User: The target is an Spx/MgsR family regulatory protein from Aliikangiella, which binds RNA polymerase; the sequence may be only one domain of it. The binder is a nanobody, and I number both chains sequentially as shown.
Target: MSNALQVYGIRNCDTVKKALKWLNENQLDTEFHDFKKESLPEAVVAEWFSQIDQKKLINRRGLTWRKLDDSQKALTEPSDLIPLIIENPTLVKRPVVFHQGVWSVGYDESDWQSRFL
Starting binder: QVQLQESGGGLVQAGGSLRLSCAASEHTSSIQLMGWFRQAPGKEREFVAAISLFGAITYYADSVKGRFTISRDNAKRTQYLQMSSLKPEDTAVYYCAAAESLKGPKRPEGYQYWGQGTQVTVSS

The predicted pose of the binder on its target:
């Protein structure tokens, strides 16, 4: 039975580096997916929307969001947002983590201690 | 090439339970959805249940909702169909299937890989 944490992010992101360091220091088996190097599968992004509030998932304050046109910024439905994210993966806050059936976004050491240790 | 192997079929009394398993022979990044279909003699293959890659999204046919539960063990590349409160009309050959997209999760045409099938027989 695999208990490997699935971690989605960008390896050069400071928060992702902190998260990966913490996981390694606690000897947690992890599988890292760099979505700047490999495209995100549609099913993975769909699963994120099924469990994570899009206000928490999408970074609407960053440069990638600000470069979108008005029609793209007006999209609200997951079915429309999924292809937008696949084309613009830096819209996603990171890391996005899967463990034992649960997806979450962000690195929170106290939360992770109670959930993963 | 992905090969799907079902197991767990058999004969059971009405009201009983069975758990079907479907193991994939290898991992492929193209698979996004796993499903179960069934076919009784003289009938078309009908949708039973489906589950997304990491299990966060599930689909059920109305006829099995509340009685069947689909689940997935990602490390083993295995999906399970827990069948409870079985009825004689659940008698069929059950097929495991895999799809490369989430489009049409209840239609057989949406699935690219199929197992050989396992017989489930529910006696009254």
């Amino acid at each position: 039975m695999s208990n490997a944490l699935q971690v989605y992010g960008i390896r050069n992101c400071d928060t992702v580096k902190k998260a990966l360091k913490w996981l390694n220091e606690n000897q947690l088996d992890t599988e890292f997916h760099d979505f700047k190097k490999e495209s995100l599968p549609e099913a993975v992004v769909a699963e994120w929307f099924s469990q994570i509030d899009q206000k928490k998932l999408i970074n609407r304050r960053g440069l990638t969001w600000r470069k979108l046109d008005d029609s793209q910024k007006a999209l609200t439905e997951p079915s429309d947002l999924i292809p937008l994210i696949i084309e613009n993966p830096t819209l996603v806050k990171r890391p996005v983590v899967f463990h034992q059936g649960v997806w979450s976004v962000g690195y929170d050491e106290s939360d992770w201690q109670s959930r993963f240790l | 090439q992905v090969q799907l192997q079902e197991s767990g079929g058999g004969l059971v009394q009405a009201g009983g339970s069975l758990r079907l398993s479907c193991a994939a022979s290898e991992h492929t990044s193209s698979i996004q959805l796993m499903g179960w279909f069934r076919q009784a003699p003289g009938k078309e293959r009908e949708f039973v249940a489906a589950i997304s890659l990491f299990g966060a999204i599930t689909y059920y046919a109305d006829s099995v909702k509340g009685r069947f539960t689909i689940s997935r063990d990602n490390a083993k590349r295995t999906q399970y169909l827990q069948m409870s409160s079985l009825k004689p009309e659940d008698t069929a050959v059950y097929y495991c299937a895999a799809a490369e997209s989430l489009k049409g999760p209840k239609r057989p045409e949406g699935y690219q890989y199929w197992g050989q099938g396992t017989q489930v027989t529910v006696s009254s």
How does the starting design sit on the target?

Advisor: Mostly through CDR2, and the target's Glu47 is the hub. The binder's Ser52 hydrogen-bonds to Glu47 and packs against it, while the backbones of Leu53, Phe54, Gly55 and Ala56 also hydrogen-bond to it. Phe54's ring rests among the target's Gln6, Val44, Phe98 and Trp103. Ala56 touches Glu47 and Gln51, and Ile57 lies against Ala46, Glu47 and Ser50. From CDR1, the Gln32 side chain hydrogen-bonds to the backbone of Ala43, which Leu102 in CDR3 also touches. Framework Ala75 meets Ser2. All of this, structures and outcomes alike, comes from computed models judged at the interface, not from measurements.

User: Start with A56D. If that mutant were built, would it beat the running best, which for now is the starting design?

Advisor: Ala56 is a small CDR2 residue packed against the target's Glu47 and Gln51, with its backbone hydrogen-bonded to Glu47. Probably not; the mutant is predicted to fall far short. The model finds no dependable placement for Asp56. A likely reason is that a negative charge is unwelcome beside the negative Glu47.

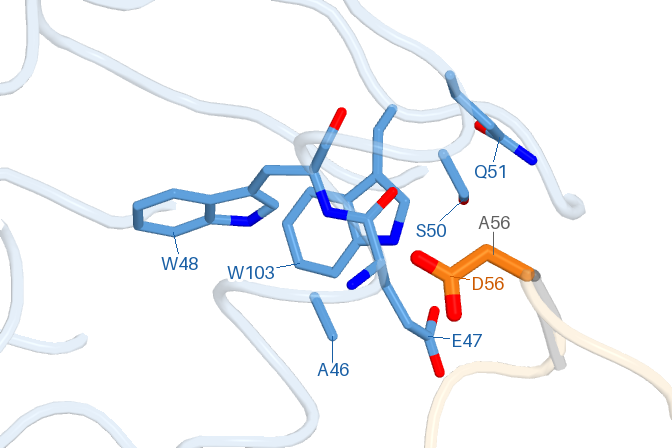
A56D laid onto the earlier design's pose, with the old side chain gray, the new one orange and target residues including Glu47, Gln51 and Trp103 blue. Only one of the repeated predictions is pictured each time, with dashes for its possible hydrogen bonds; the discussion ignores those that don't recur across predictions.

User: What does the double mutant L53I and F54R do to the binder's affinity for the target?

Advisor: Both residues give a backbone hydrogen bond to Glu47, and Phe54 also fills the pocket of Gln6, Val44, Phe98 and Trp103. The prediction is that the pair lowers affinity, by a large margin, with neither new residue reliably placed. Charged Arg probably suits that largely aromatic and nonpolar pocket badly, but the two mutations aren't separated here.

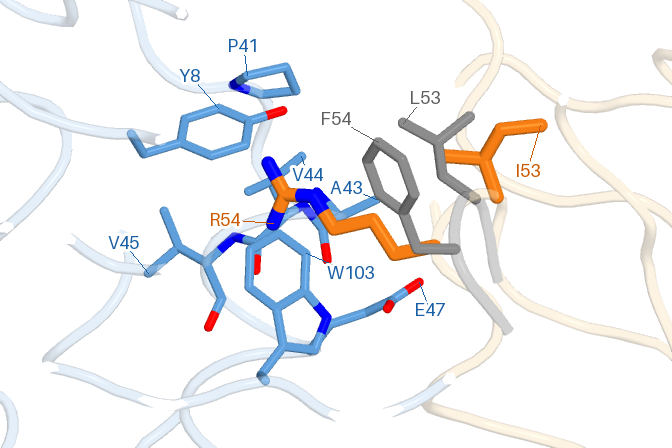
L53I and F54R laid onto the earlier design's pose, near the target's Val44, Glu47 and Trp103.

User: My supervisor wants S52R checked. Is it a better binder than the running best?

Advisor: Ser52 hydrogen-bonds to the target's Glu47 and packs against it. No, it's predicted to be a much poorer binder, and the modelled interface is no longer trustworthy. Arg carries the charge opposite to Glu47's, so charge alone would seem to favor it; its bulk, in place of a small Ser, is the likelier problem.

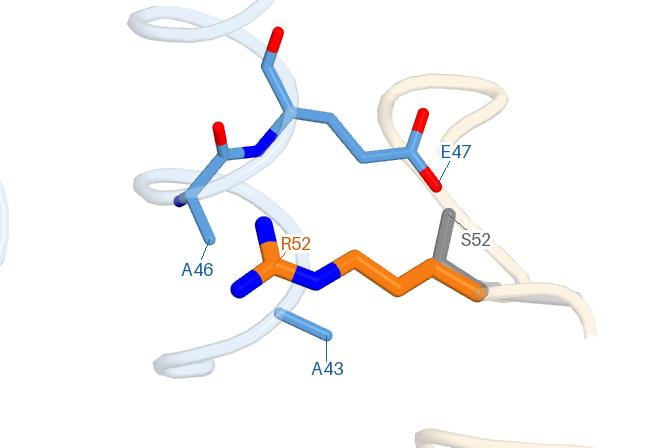
S52R laid onto the earlier design's pose, near the target's Ala43, Ala46 and Glu47.

User: Classify the effect of G55N plus A56R on interface affinity: enhancing, neutral or detrimental?

Advisor: Gly55 offers Glu47 a backbone hydrogen bond; Ala56 does the same and packs on Glu47 and Gln51. Predicted: detrimental, and strongly so, with no settled arrangement for either residue. Both replacements are larger than what they replace, which may be the trouble, though this mutant can't say which one matters. If Arg56 contributes, like-charge repulsion isn't the only hazard at 56.

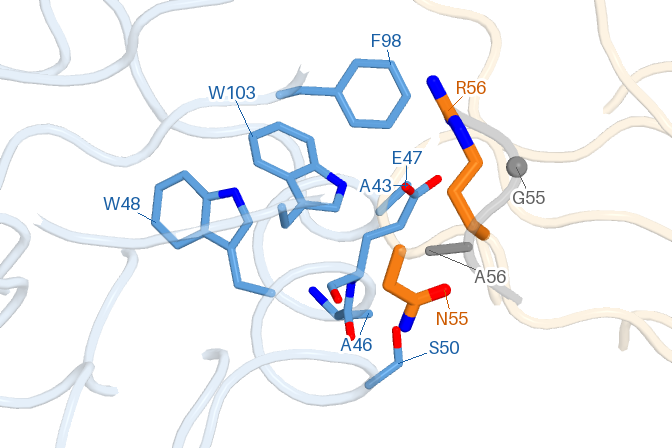
G55N and A56R laid onto the earlier design's pose, near the target's Glu47, Ser50 and Trp103.

User: And A56V alone? What is the expected outcome relative to the running best?

Advisor: The starting Ala56 is still in place, with its contacts to Glu47 and Gln51. Binding is likely improved, by the prediction, so A56V is carried forward. Val56 keeps the same listed contacts, backbone hydrogen bond included, so they don't explain the gain. Val's somewhat larger nonpolar side chain may simply cover more surface.

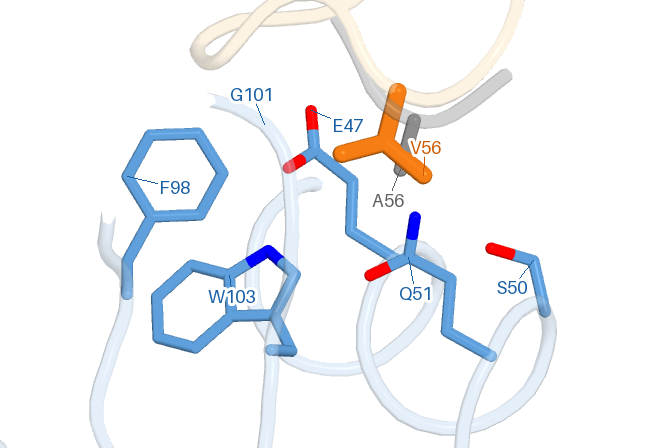
A56V near the target's Glu47, Gln51, Phe98 and Trp103.

User: True or false: with S101R added, the binder no longer binds the target as well as the running best.

Advisor: Ser101, in CDR3, makes only marginal contact with the target's Glu42. True, according to the prediction: it binds far less well, and the pose loses its reliability. The contacts don't explain so large a drop, especially as Arg and Glu42 carry opposite charges. The longer side chain may be hard to accommodate.

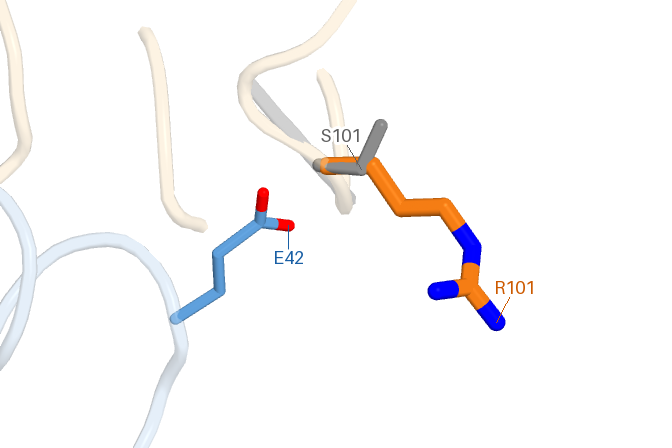
S101R laid onto the earlier design's pose, near the target's Glu42.

User: Would a mutant with F54R and I57A beat the running best?

Advisor: In the running best, Phe54 packs on Met1 as well as Gln6, Val44, Phe98 and Trp103, and its backbone hydrogen-bonds to Glu47. Ile57 lies on Ala46 and Glu47. Probably not; a large loss is predicted, with both positions left uncertain. Together the mutations remove a ring and trim a nonpolar side chain, so lost nonpolar contact is a plausible cause, but the share of each is unknown.

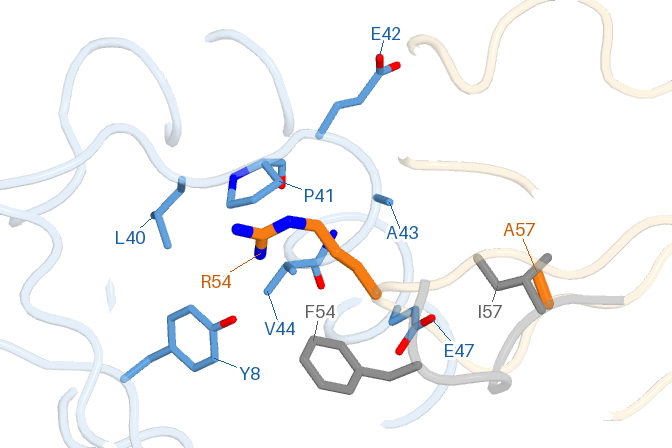
F54R and I57A laid onto the earlier design's pose, near the target's Tyr8, Val44 and Glu47.

User: What does G55F do to affinity?

Advisor: Gly55 has no side chain, and its contribution is a backbone hydrogen bond to Glu47. The mutation is predicted to lower affinity greatly, and the model can't place the loop with confidence. A big aromatic ring probably doesn't fit where only a hydrogen atom was.

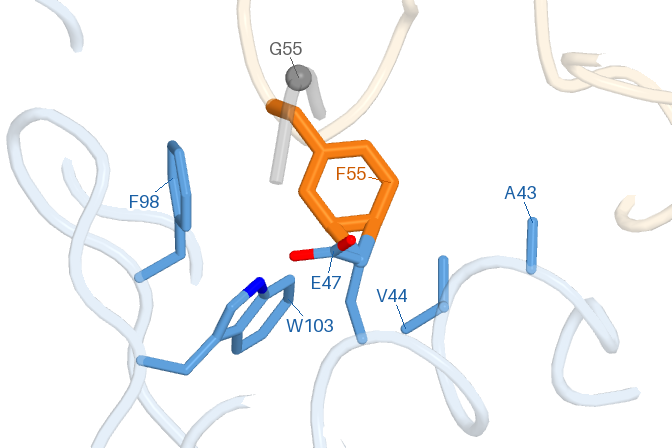
G55F near the target's Val44, Glu47, Phe98 and Trp103.

User: Is the I57K mutant a better binder than the running best?

Advisor: Ile57 packs on the target's Ala46 and Glu47. No, it's predicted to be a much poorer one, without a credible position for Lys57. Lys could in principle attract Glu47, yet that doesn't rescue it; a charged group probably replaces nonpolar contact poorly here.

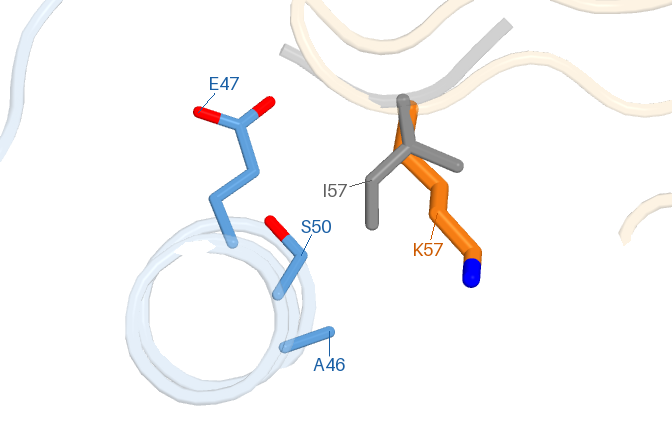
I57K near the target's Ala46, Glu47 and Ser50.

User: How would you classify Q32Y: enhancing, neutral or detrimental?

Advisor: Gln32 packs on the target's Pro41, Glu42 and Ala43, and its side chain hydrogen-bonds to the backbone of Glu42 and Ala43. Predicted: detrimental, though less drastically than the earlier failures. Here the model does show an interface. Tyr32 still packs on Pro41 and Ala43, but both hydrogen bonds are gone. Nearby, Phe54 trades Val44 for Glu47, and Gly55 loses its backbone hydrogen bond to Glu47. The ring probably doesn't make up for the lost polar contacts.

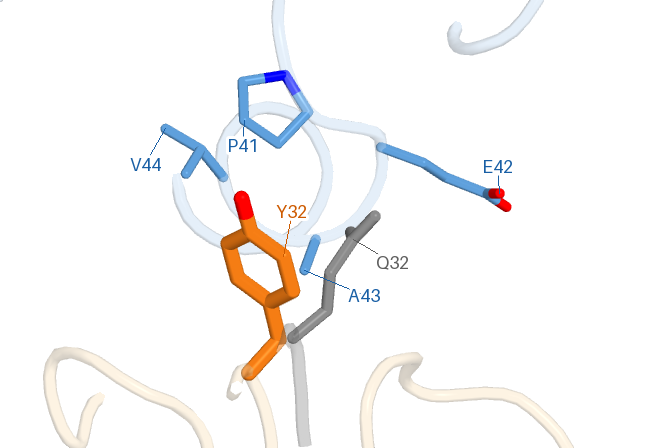
Q32Y near the target's Pro41, Glu42, Ala43 and Val44.

User: What is the expected outcome of L102F relative to the running best?

Advisor: Leu102, in CDR3, touches only the target's Ala43. Likely improved, on the prediction, so L102F joins A56V in the running best. Phe102 reaches Glu42, Ala43 and Ala46, while Gln32 gives up its packing on Glu42. The larger aromatic side chain likely offers more surface to this patch.

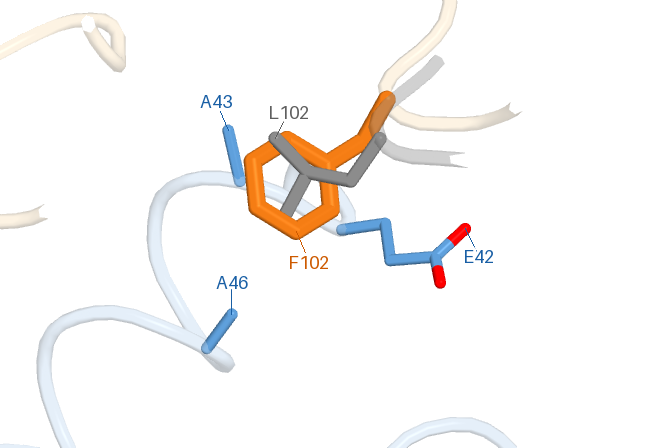
L102F near the target's Glu42, Ala43 and Ala46.

User: True or false: with Q32N and L53R together, the binder no longer binds as well as the running best.

Advisor: Gln32 packs on Pro41 and Ala43 and hydrogen-bonds to the backbone of Glu42 and Ala43; Leu53 gives Glu47 a backbone hydrogen bond. True, by prediction, and by a wide margin, with no firm pose to inspect. Asn has the same amide as Gln on a shorter side chain, so it may not reach as well. Arg53 could equally be to blame.

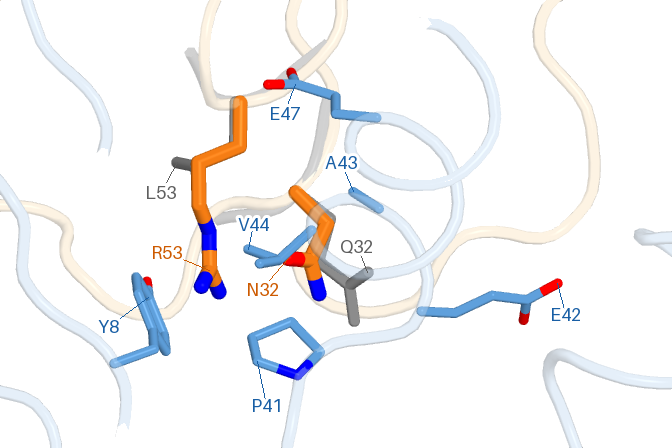
Q32N and L53R laid onto the earlier design's pose, near the target's Pro41, Ala43 and Glu47.

User: Assuming the I57N mutant were built, would it come out ahead?

Advisor: Ile57 now packs on Ala46, Glu47 and Ser50. Probably not; it's predicted to fall far behind, and Asn57 has no well-defined place. As with Lys57, a polar side chain likely fills in badly for a nonpolar one.

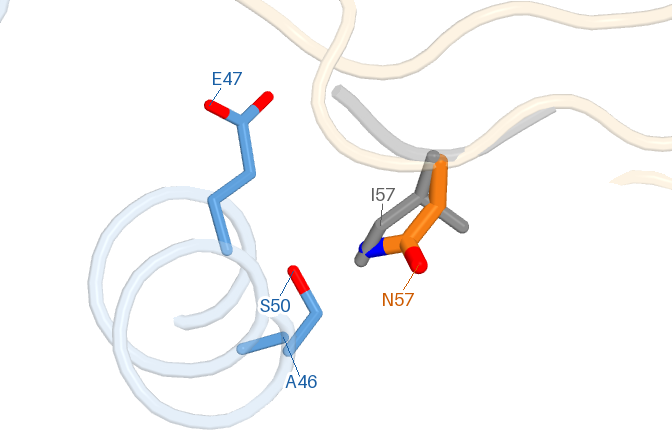
I57N laid onto the earlier design's pose, near the target's Ala46, Glu47 and Ser50.

User: What do S52A and F54D do to affinity when combined?

Advisor: Ser52 hydrogen-bonds to Glu47 and packs on it. Phe54 occupies the Gln6, Val44, Phe98 and Trp103 pocket and adds a backbone hydrogen bond to Glu47. The pair is predicted to lower affinity severely, leaving no convincing interface. Ala can't make Ser's side-chain hydrogen bond, and Asp brings a negative charge into a region with Glu47. Either could matter.

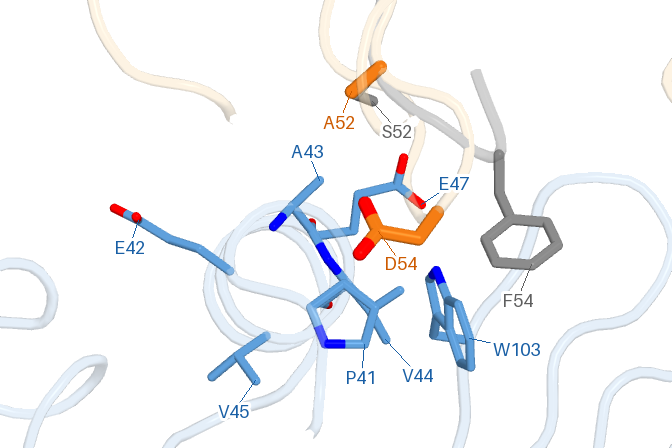
S52A and F54D laid onto the earlier design's pose, near the target's Val44, Glu47 and Trp103.

User: My supervisor also asks about S52K. Is it the better binder?

Advisor: Ser52 is still bonded to and packed on Glu47. No, the prediction makes it a far poorer binder, with the pose again unresolved. Like Arg52, Lys52 has a charge that should attract Glu47, so size again looks like the likelier obstacle.

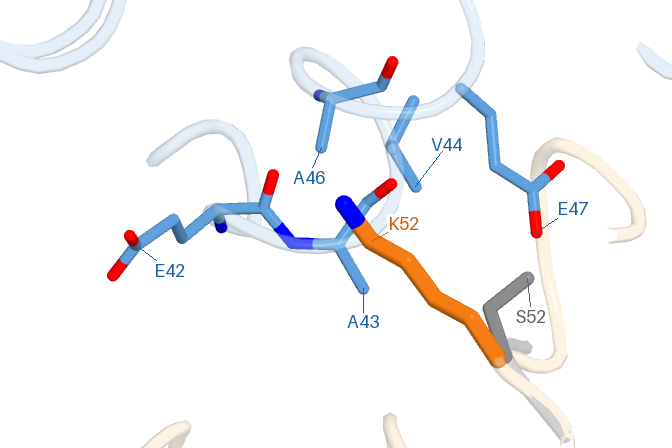
S52K laid onto the earlier design's pose, near the target's Ala43, Ala46 and Glu47.

User: Classify S52R with G55R.

Advisor: Ser52 holds Glu47 through its side chain, Gly55 through its backbone. Predicted: strongly detrimental, and neither Arg is placed with any certainty. S52R already fails alone, so this mutant adds little about G55R, though two bulky, positive side chains in a tight loop are unlikely to help.

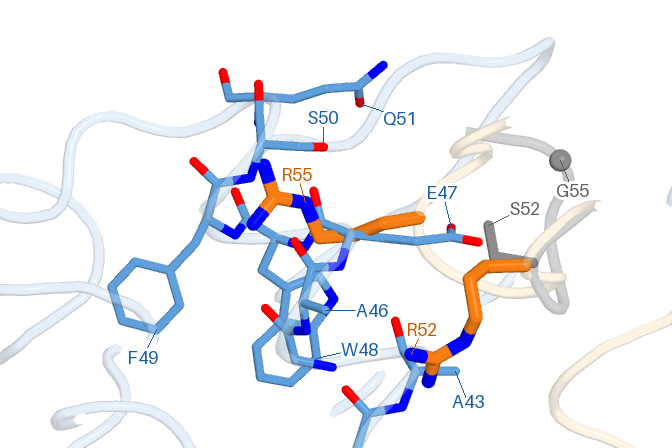
S52R and G55R laid onto the earlier design's pose, near the target's Glu42, Glu47 and Gln51.

User: Report the expected outcome of I57L with R107S.

Advisor: Ile57 packs on Ala46, Glu47 and Ser50; Arg107, in CDR3, has no steady contact with the target. Likely improved, the prediction says, so both mutations are carried forward. Leu57 keeps Ala46 and Glu47 but drops Ser50, and Ser107 still has no steady contact. Val56 gains Phe98, while Leu53 loses its backbone hydrogen bond to Glu47. These mixed changes don't clearly explain the gain, and the two mutations can't be credited separately. Leu does keep position 57 nonpolar.

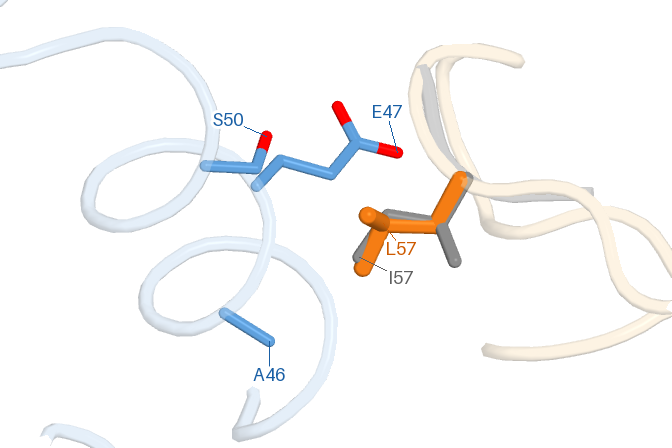
I57L near the target's Ala46, Glu47 and Ser50.

User: True or false: with F54W and V56K, the binder no longer binds as well as the running best.

Advisor: Phe54 sits in its pocket of Gln6, Val44, Phe98 and Trp103, backbone bonded to Glu47; Val56 packs on Glu47, Gln51 and Phe98. True, as predicted: it binds far less well, and the model offers no reliable pose. Trp may be too large for the pocket, and Lys swaps a nonpolar contact for a charge, but the pair leaves the cause open.

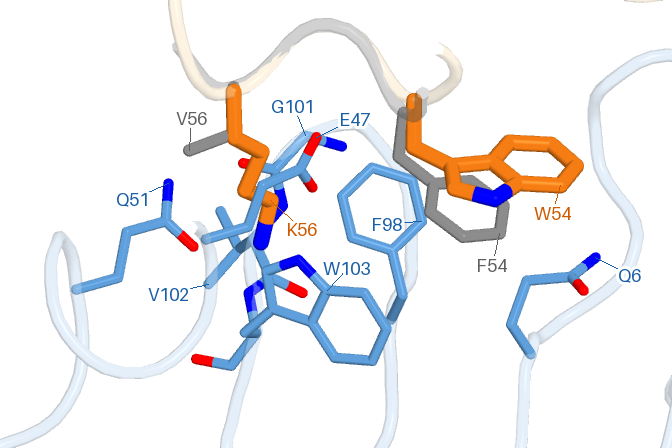
F54W and V56K laid onto the earlier design's pose, near the target's Glu47, Phe98 and Trp103.

User: Which design is the best overall, then?

Advisor: The one carrying A56V, L102F, I57L and R107S, predicted to be far better than the start.
Final binder: QVQLQESGGGLVQAGGSLRLSCAASEHTSSIQLMGWFRQAPGKEREFVAAISLFGVLTYYADSVKGRFTISRDNAKRTQYLQMSSLKPEDTAVYYCAAAESFKGPKSPEGYQYWGQGTQVTVSS

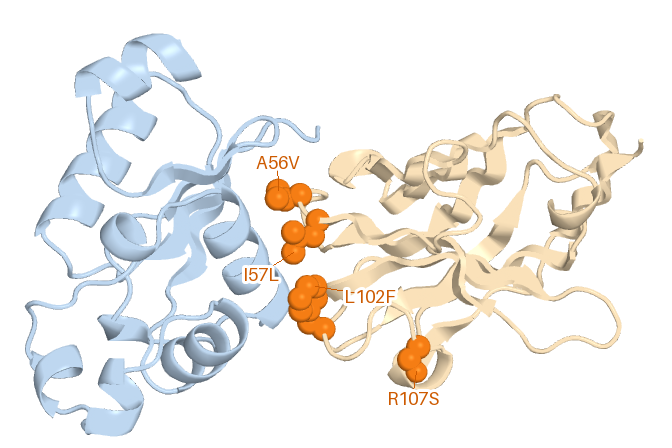
The whole final complex, target pale blue and binder pale orange, with the side chains that differ from the start as orange spheres.

User: So what does this target want from a binder?

Advisor: The predictions favor a compact CDR2 gathered around the target's Glu47. Keep position 52 a small Ser that can hydrogen-bond to it: Arg and Lys each fail alone, and Ala fails alongside F54D. Keep Gly at 55, since Phe fails alone and Asn and Arg fail in company. Position 56 favors a modest nonpolar side chain: Val beats Ala, Asp fails, and Arg and Lys fail within pairs. Position 57 also favors a nonpolar residue with some size. Lys and Asn fail alone, Ala fails with F54R, and Leu does well, though only alongside R107S.

Phe54 appears to suit its pocket beside Val44, Phe98 and Trp103. Arg, Asp and Trp all accompany large losses, but never as single mutations, so that lesson is less certain. The same caution covers Leu53, where Ile and Arg are tried only in pairs.

Around Ala43, the predictions favor Gln32, whose side chain hydrogen-bonds to the target's backbone, and a broad aromatic Phe at 102. Avoid Arg at 101, even with Glu42 nearby. More generally, a positive charge aimed at this acidic surface isn't enough: none of the Lys or Arg mutations here is predicted to help, so fit seems to matter more than charge attraction.